Q: The target is the HicA-like toxin from Sourvirus, possibly a single domain of it: MKREVKDLVTRVEVAGGEVRRSKRNSHLKVYLDGRLIGVIPSTPSDHRALKNSISQLRRNGLAI

The starting nanobody, numbered sequentially along its chain, is: EVQLVESGGGVVQPGGSLRLSCAASGFTFSERRMSWVRQAPGKGPEWVSAINASRGSTYYADSVKGRFTISRDNSKNTLYLQMNSLRPEDTALYYCAKDAYVPGRLTGSISSQGTLVTVSS

Predicted structure:
């Protein structure tokens, strides 16, 4: 897993998110209080993919 | 109905140890992140530690790193906090929380009772 993905997973978990690996693709599922609130690509094609993940998670209540 | 019941608090001298327990019911304990929160007299709540469910990752406030250890036993629906090298500033009411703790969201998921830890000579 790329360093920037590991760093984001750590930020998510510190902020209260639960990160689960998907069996069928390279995405990580992020849950908050039992709700699926977003995904993180484990092999992002560029930095925009991670920025999009961060924006999605923020909109759905994660303080990162 | 979610219920969280803390125990294990008491009076201990500086440098001492205590182990807190939190018995959980009313939800699938093994699937949820759990946290410890403390509130010292005259202060607002302070997040202490958290443990994730799926990865088991643990996180600590800087003030307790290296001294406190959070753990869980999913077969007993129980959360633990091992507190070592206790200091007077650790004196507080300790309670557990289901999922993420944020200031102002202490209803429904947190025991109102807590367990009191007093660190005093």
């Amino acid at each position: 897993m790329k360093r920037e993905v590991k760093d984001l997973v750590t930020r998510v978990e510190v902020a209260g998110g639960e990160v689960r690996r998907s069996k069928r693709n390279s995405h990580l599922k992020v849950y908050l209080d039992g709700r699926l609130i977003g995904v993180i690509p484990s092999t992002p094609s560029d930095h925009r993919a991670l920025k999009n993940s961060i924006s999605q998670l923020r909109r759905n209540g994660l303080a990162i | 109905e979610v219920q969280l019941v803390e125990s294990g608090g008491g009076v201990v001298q500086p440098g001492g140890s205590l182990r807190l327990s939190c018995a959980a019911s009313g939800f699938t304990f093994s699937e949820r992140r759990m946290s410890w929160v403390r509130q010292a007299p005259g202060k607002g709540p302070e997040w202490v530690s958290a443990i994730n469910a799926s990865r088991g990752s643990t996180y600590y406030a800087d003030s307790v790193k290296g001294r406190f250890t959070i753990s869980r036993d999913n077969s007993k629906n129980t959360l633990y906090l091992q507190m070592n090298s206790l200091r007077p500033e650790d004196t507080a009411l300790y309670y557990c929380a289901k999922d993420a703790y944020v200031p102002g969201r202490l209803t429904g998921s947190i025991s109102s009772q807590g367990t009191l830890v007093t660190v005093s000579s």

A: Every structure and every effect on binding discussed here is computed, not measured.

Q: The first round is S to R at position 57, in the binder's CDR2 loop. What happens?

A: The starting design has no reliable placement on the target, so S57 has no assignable partners. The mutation ranks lower. Its placement is also uncertain, leaving the drop unexplained. The start remains the reference, the best design so far, on which each new mutation is made.

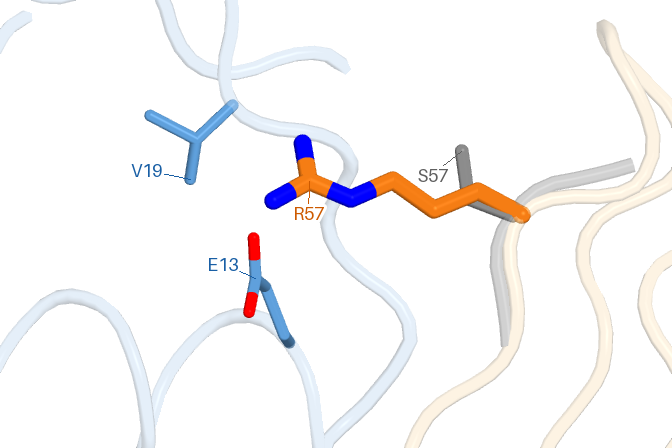
S to R at position 57 near target E13 and V19, with the old binder overlaid on the new pose, the old side chain gray, the new one orange and target residues blue. Throughout, dashed lines are the polar contacts of just the one model drawn; a bond that most other predictions lack is treated as absent in the text.

Q: What about R to K at position 105, in CDR3?

A: The arginine's contacts are unknown, and the swap is predicted to be neutral. Lysine keeps the positive charge, but the binder still has no settled pose. R105 stays.

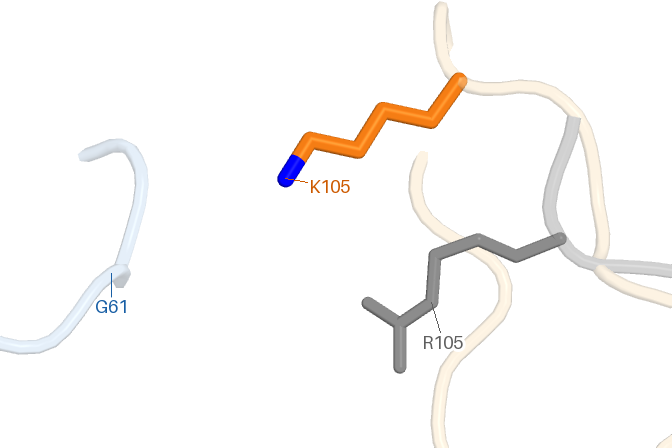
R to K at position 105 near target G61, with the old binder overlaid on the new pose.

Q: And Y to V at position 59, just past CDR2?

A: Y59 cannot be placed against the target either. Valine comes out behind in the prediction. Losing the aromatic ring and hydroxyl may matter, though no dependable structure shows how.

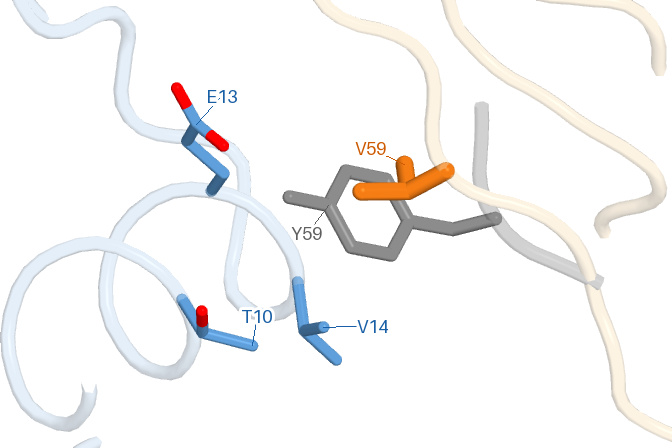
Y to V at position 59, with target T10, E13 and V14.

Q: How does N to L at position 52, in CDR2, fare?

A: The asparagine's partners are unresolved, and the variant is predicted to bind worse. Leucine is of roughly similar size but cannot hydrogen bond through its side chain, a possible cost that the uncertain pose cannot confirm.

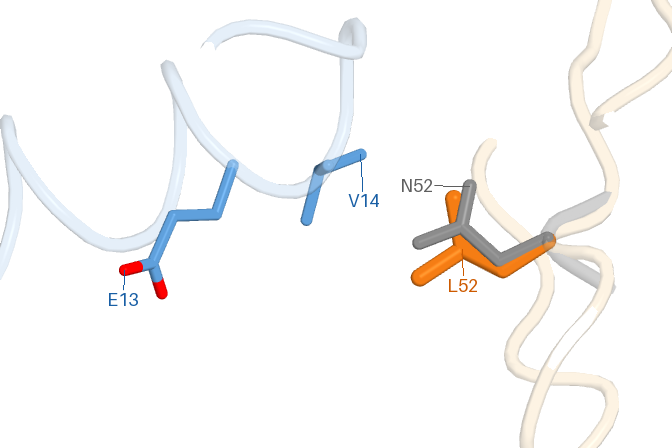
N to L at position 52 near target E13 and V14, with the old binder overlaid on the new pose.

Q: What does Y to P at position 59 do?

A: It replaces the same unplaced tyrosine, and it ranks lower, again without a trustworthy pose. Proline can disturb a strand, but since valine also falls behind, losing tyrosine may be the shared cause.

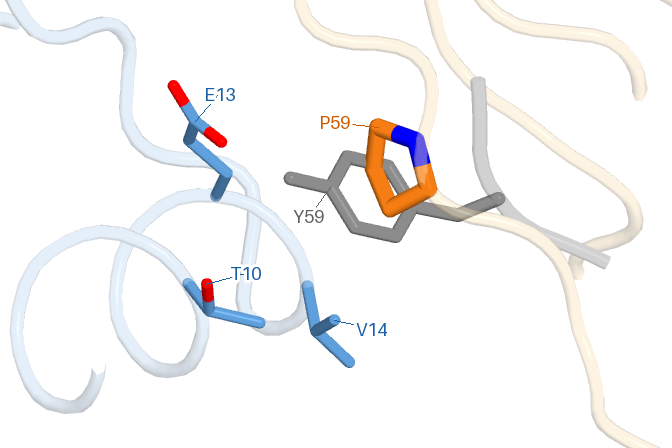
Y to P at position 59, with target T10, E13 and V14.

Q: And A to V at position 53, in CDR2?

A: A53 has no contacts that can be trusted. The mutation is predicted to be deleterious. Valine adds branched bulk, but the complex is too uncertain to show crowding. The start is still the reference.

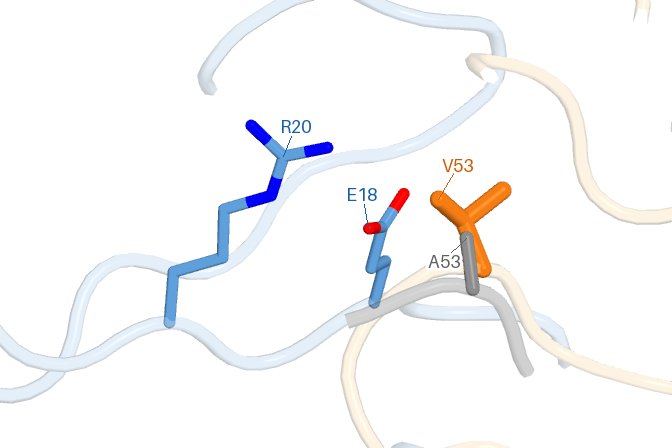
A to V at position 53, with target E18 and R20.

Q: Next door is S to H at position 54. How does that compare?

A: The serine's partners are likewise undefined. Histidine ranks far higher, and the binder now has a credible pose. H54 rests against target E18 and R20, hydrogen bonding to R20 and making a backbone hydrogen bond with E18. Its ring offers both a packing surface and polar atoms beyond serine's reach, which probably anchors CDR2 to this target strand. This variant becomes the reference.

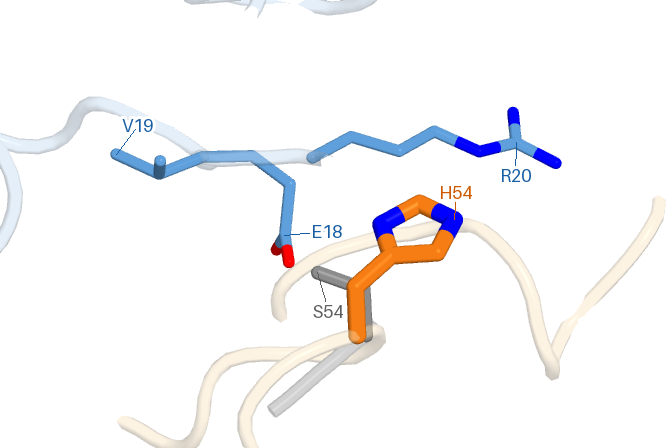
S to H at position 54, with target E18, V19 and R20.

Q: With H54 in place, what comes of A to G at position 100, in CDR3?

A: A100 lies against target G16 and makes a backbone hydrogen bond with target D33. The ranking is about the same. Glycine keeps that bond but loses the G16 contact, and binder R105 loses a hydrogen bond to the backbone of target G61. Those contacts seem to matter little here, and A100 stays.

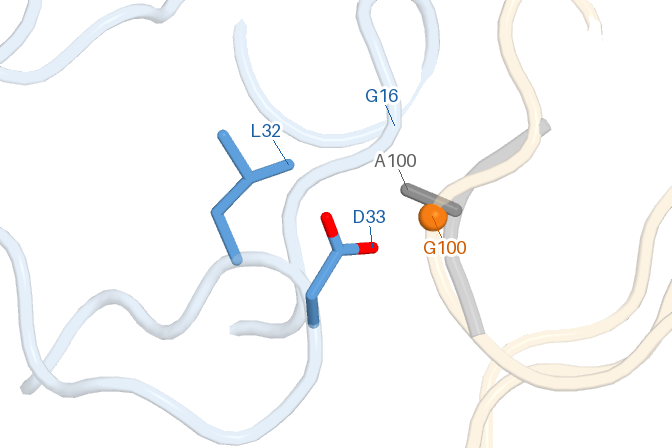
A to G at position 100, with target G16, L32 and D33.

Q: What about N to K at position 52?

A: N52 sits against target E13 and E18, hydrogen bonding to E13 and the backbone of G17. Lysine is predicted to bind far worse, and the pose becomes unreliable. A positive charge might seem suited to two glutamates, but this site probably needs a short amide with well-placed hydrogen bonds, which would also fit the leucine result.

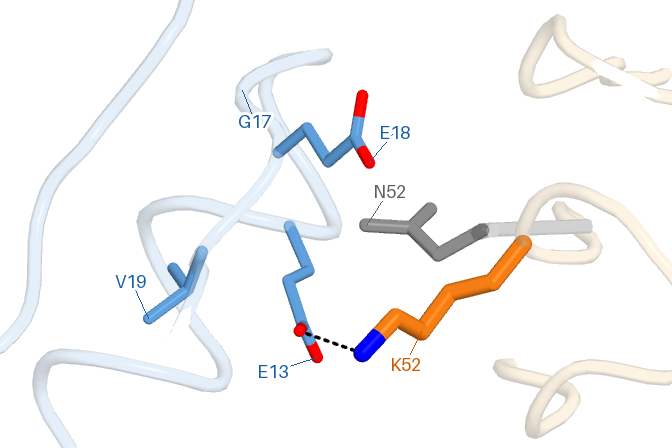
N to K at position 52, with target E13, G17, E18 and V19.

Q: How about D to K at position 99, in CDR3?

A: Binder D99 touches target D33, putting two negative charges close together. Lysine comes out far behind in the prediction, with no dependable placement left. Charge pairing alone would suggest the opposite, so the aspartate may matter for its compact size or for shaping the loop.

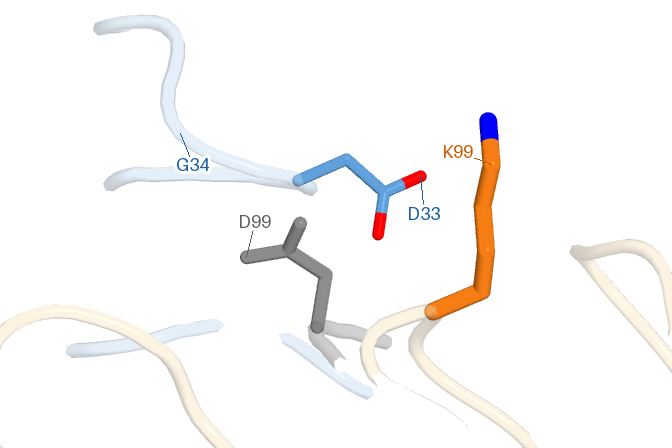
D to K at position 99, with target D33 and G34.

Q: And A to N at position 53?

A: A53 makes a backbone hydrogen bond with target E18. Asparagine ranks far lower, and its contacts cannot be read with confidence. Taken with valine, this suggests there is little room for a larger side chain where CDR2 meets the strand.

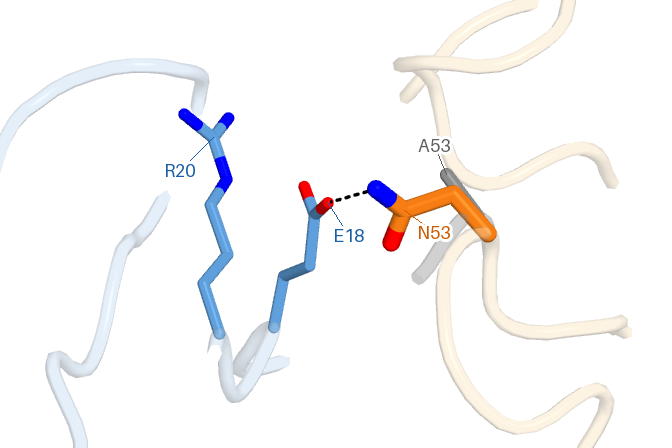
A to N at position 53, with target E18 and R20.

Q: What follows from V to A at position 102, in CDR3?

A: V102 only grazes target V14, A15 and G16, around the end of a helix. The mutation is predicted to be beneficial. Alanine settles against A15, binder A100 and R105 gain contact with target L32, and binder N52 adds a hydrogen bond to target E18. The smaller side chain probably lets the loop sit closer. A102 joins H54 in the reference.

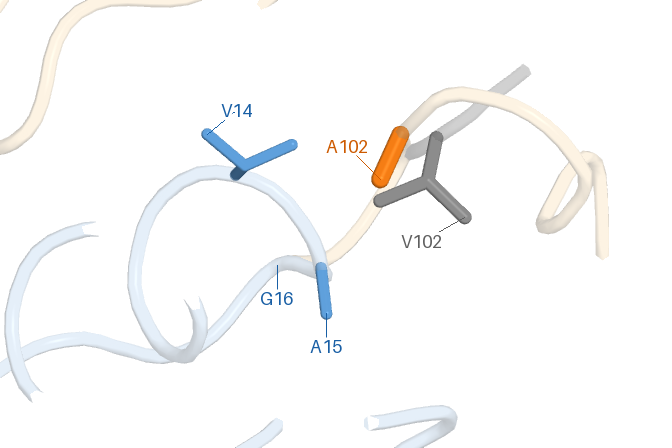
V to A at position 102, with target V14, A15 and G16.

Q: Where does A to N at position 100 land?

A: A100 now touches target G16 and L32, alongside its backbone bond with D33. Asparagine ranks lower. It keeps the L32 contact and backbone bond, and adds packing and a hydrogen bond with D33. However, it leaves G16, and binder N52 loses its bond to target E18. The added bulk may shift the binder enough to outweigh the local gain.

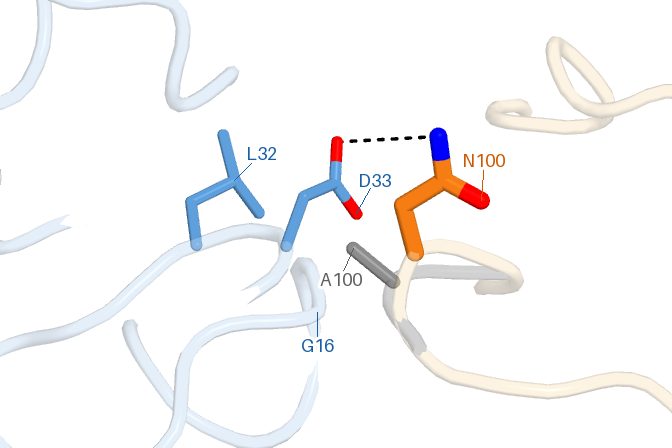
A to N at position 100, with target G16, L32 and D33.

Q: What about A to P at position 53?

A: The alanine still has its backbone bond with target E18. Proline is predicted to be strongly deleterious. It touches E18 without that bond, binder N52 and H54 also lose hydrogen bonds to E18, and N52 stops packing against target E13. Binder R33 gains a bond to the backbone of target G17. Proline lacks a backbone NH and restricts loop shape, so it likely disrupts the pairing with the strand.

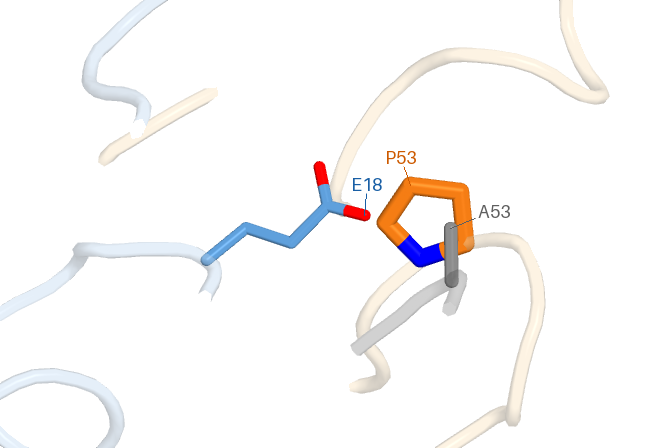
A to P at position 53, with target E18.

Q: How does A to G at position 100 fare on the current reference?

A: A100 starts with its contacts to target G16 and L32 and its backbone bond with D33. Glycine comes out ahead in the prediction. Only the backbone bond remains, so the contacts do not explain the gain; extra flexibility may help the loop settle. The same mutation is neutral alongside V102, so its benefit appears to depend on A102. G100 is carried into the reference.

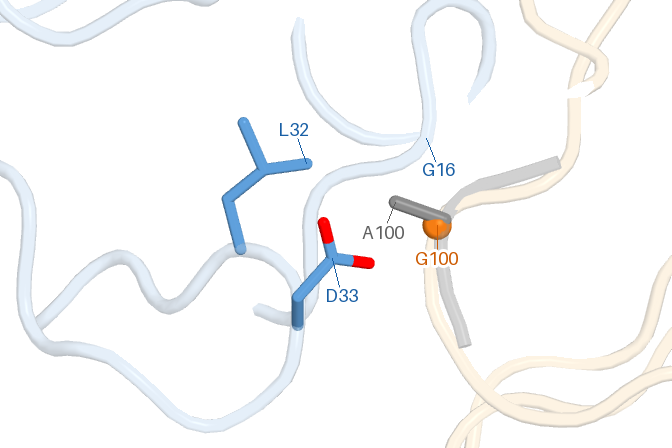
A to G at position 100, with target G16, L32 and D33.

Q: And D to F at position 99?

A: D99 still lies against the like-charged target D33. Phenylalanine ranks far lower. It touches D33 too, but binder N52 loses its contacts with target G17 and E18. Binder R32 forms a salt bridge with E18 while approaching the positive target R20, and binder R33 leans on E18. The interface seems to rearrange around the ring. Both replacements at 99 are larger and remove the negative charge, so either property could be responsible.

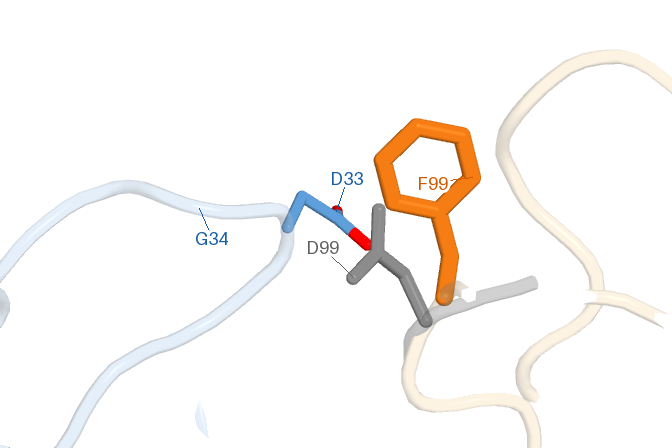
D to F at position 99, with target D33 and G34.

Q: What does R to K at position 55, in CDR2, do?

A: R55 lies across target V9, E13 and V19 and forms a salt bridge with E13. The variant is predicted to bind far worse. Lysine holds no consistent contact with the target. Binder R33 loses its backbone bond with target E18, and N52 loses its packing on target E13 and its bond to G17, although binder R32 gains a bond to the backbone of target D33. Charge alone appears insufficient: arginine's longer reach and flat guanidinium group probably let it pack and pair at once.

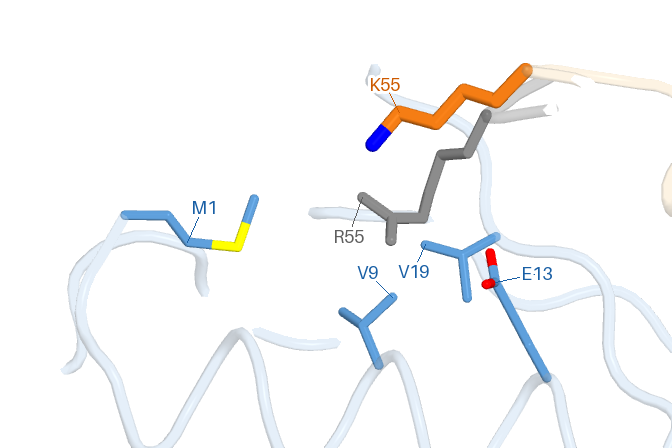
R to K at position 55, with target M1, V9, E13 and V19.

Q: And S to T at position 57?

A: S57 hydrogen bonds to target E13. The prediction is essentially unchanged. Threonine keeps that bond, though binder N52 loses its bond to target E18. A small hydroxyl side chain seems sufficient, consistent with arginine ranking lower earlier. The reference keeps S57.

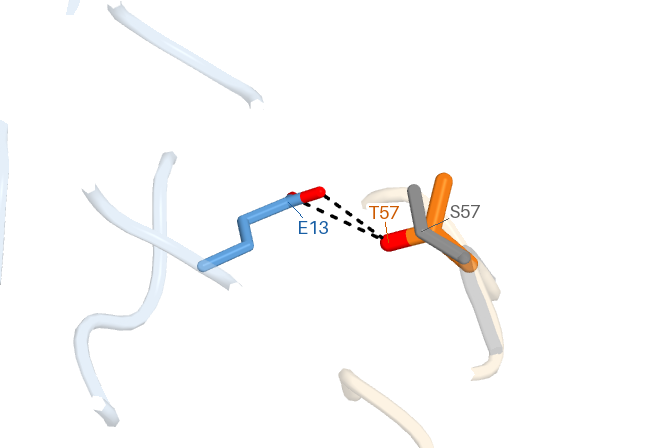
S to T at position 57, with target E13.

Q: Which design ranks highest overall?

A: It combines S to H at position 54, V to A at position 102 and A to G at position 100. It ranks far above the start and has a confidently predicted interface. Its sequence is: EVQLVESGGGVVQPGGSLRLSCAASGFTFSERRMSWVRQAPGKGPEWVSAINAHRGSTYYADSVKGRFTISRDNSKNTLYLQMNSLRPEDTALYYCAKDGYAPGRLTGSISSQGTLVTVSS

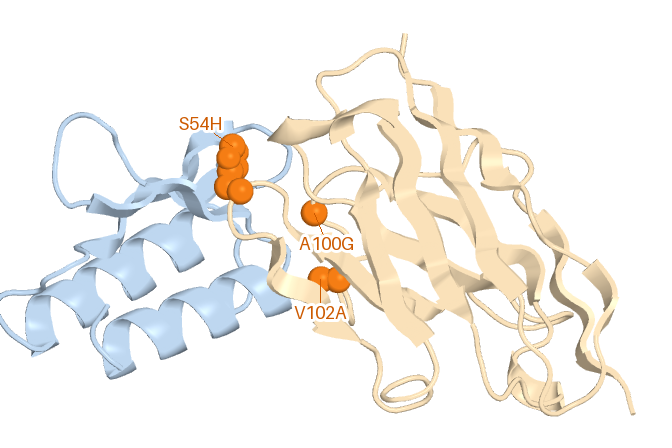
The whole final complex, with the target pale blue, the binder pale orange and side chains that differ from the start as orange spheres.

Q: What does this target want from a binder?

A: The predictions favor a CDR2 fitted closely to target E13 on the helix and E18 to R20 on the strand. That means a short amide at binder position 52, a small residue with a free backbone NH at 53, histidine at 54 and arginine at 55. Serine or threonine at 57 and tyrosine at 59 add hydrogen bonds to target E13, while binder R33 links the E13 backbone, G16 and E18.

In CDR3, they favor alanine at 102 against target A15 and, with it, glycine at 100 beside target D33. Aspartate is preferred at 99 despite the neighboring negative charge. Binder R105 touches target L32 and forms a salt bridge with D33, though lysine there is neutral in the starting design.

They disfavor larger side chains at 53, 99, 100 and 102, proline at 53 or 59, and lysine at 52, 55 or 99, however attractive it looks beside the target's acidic residues. Fit and hydrogen bond geometry appear to count for more here than opposite charge alone.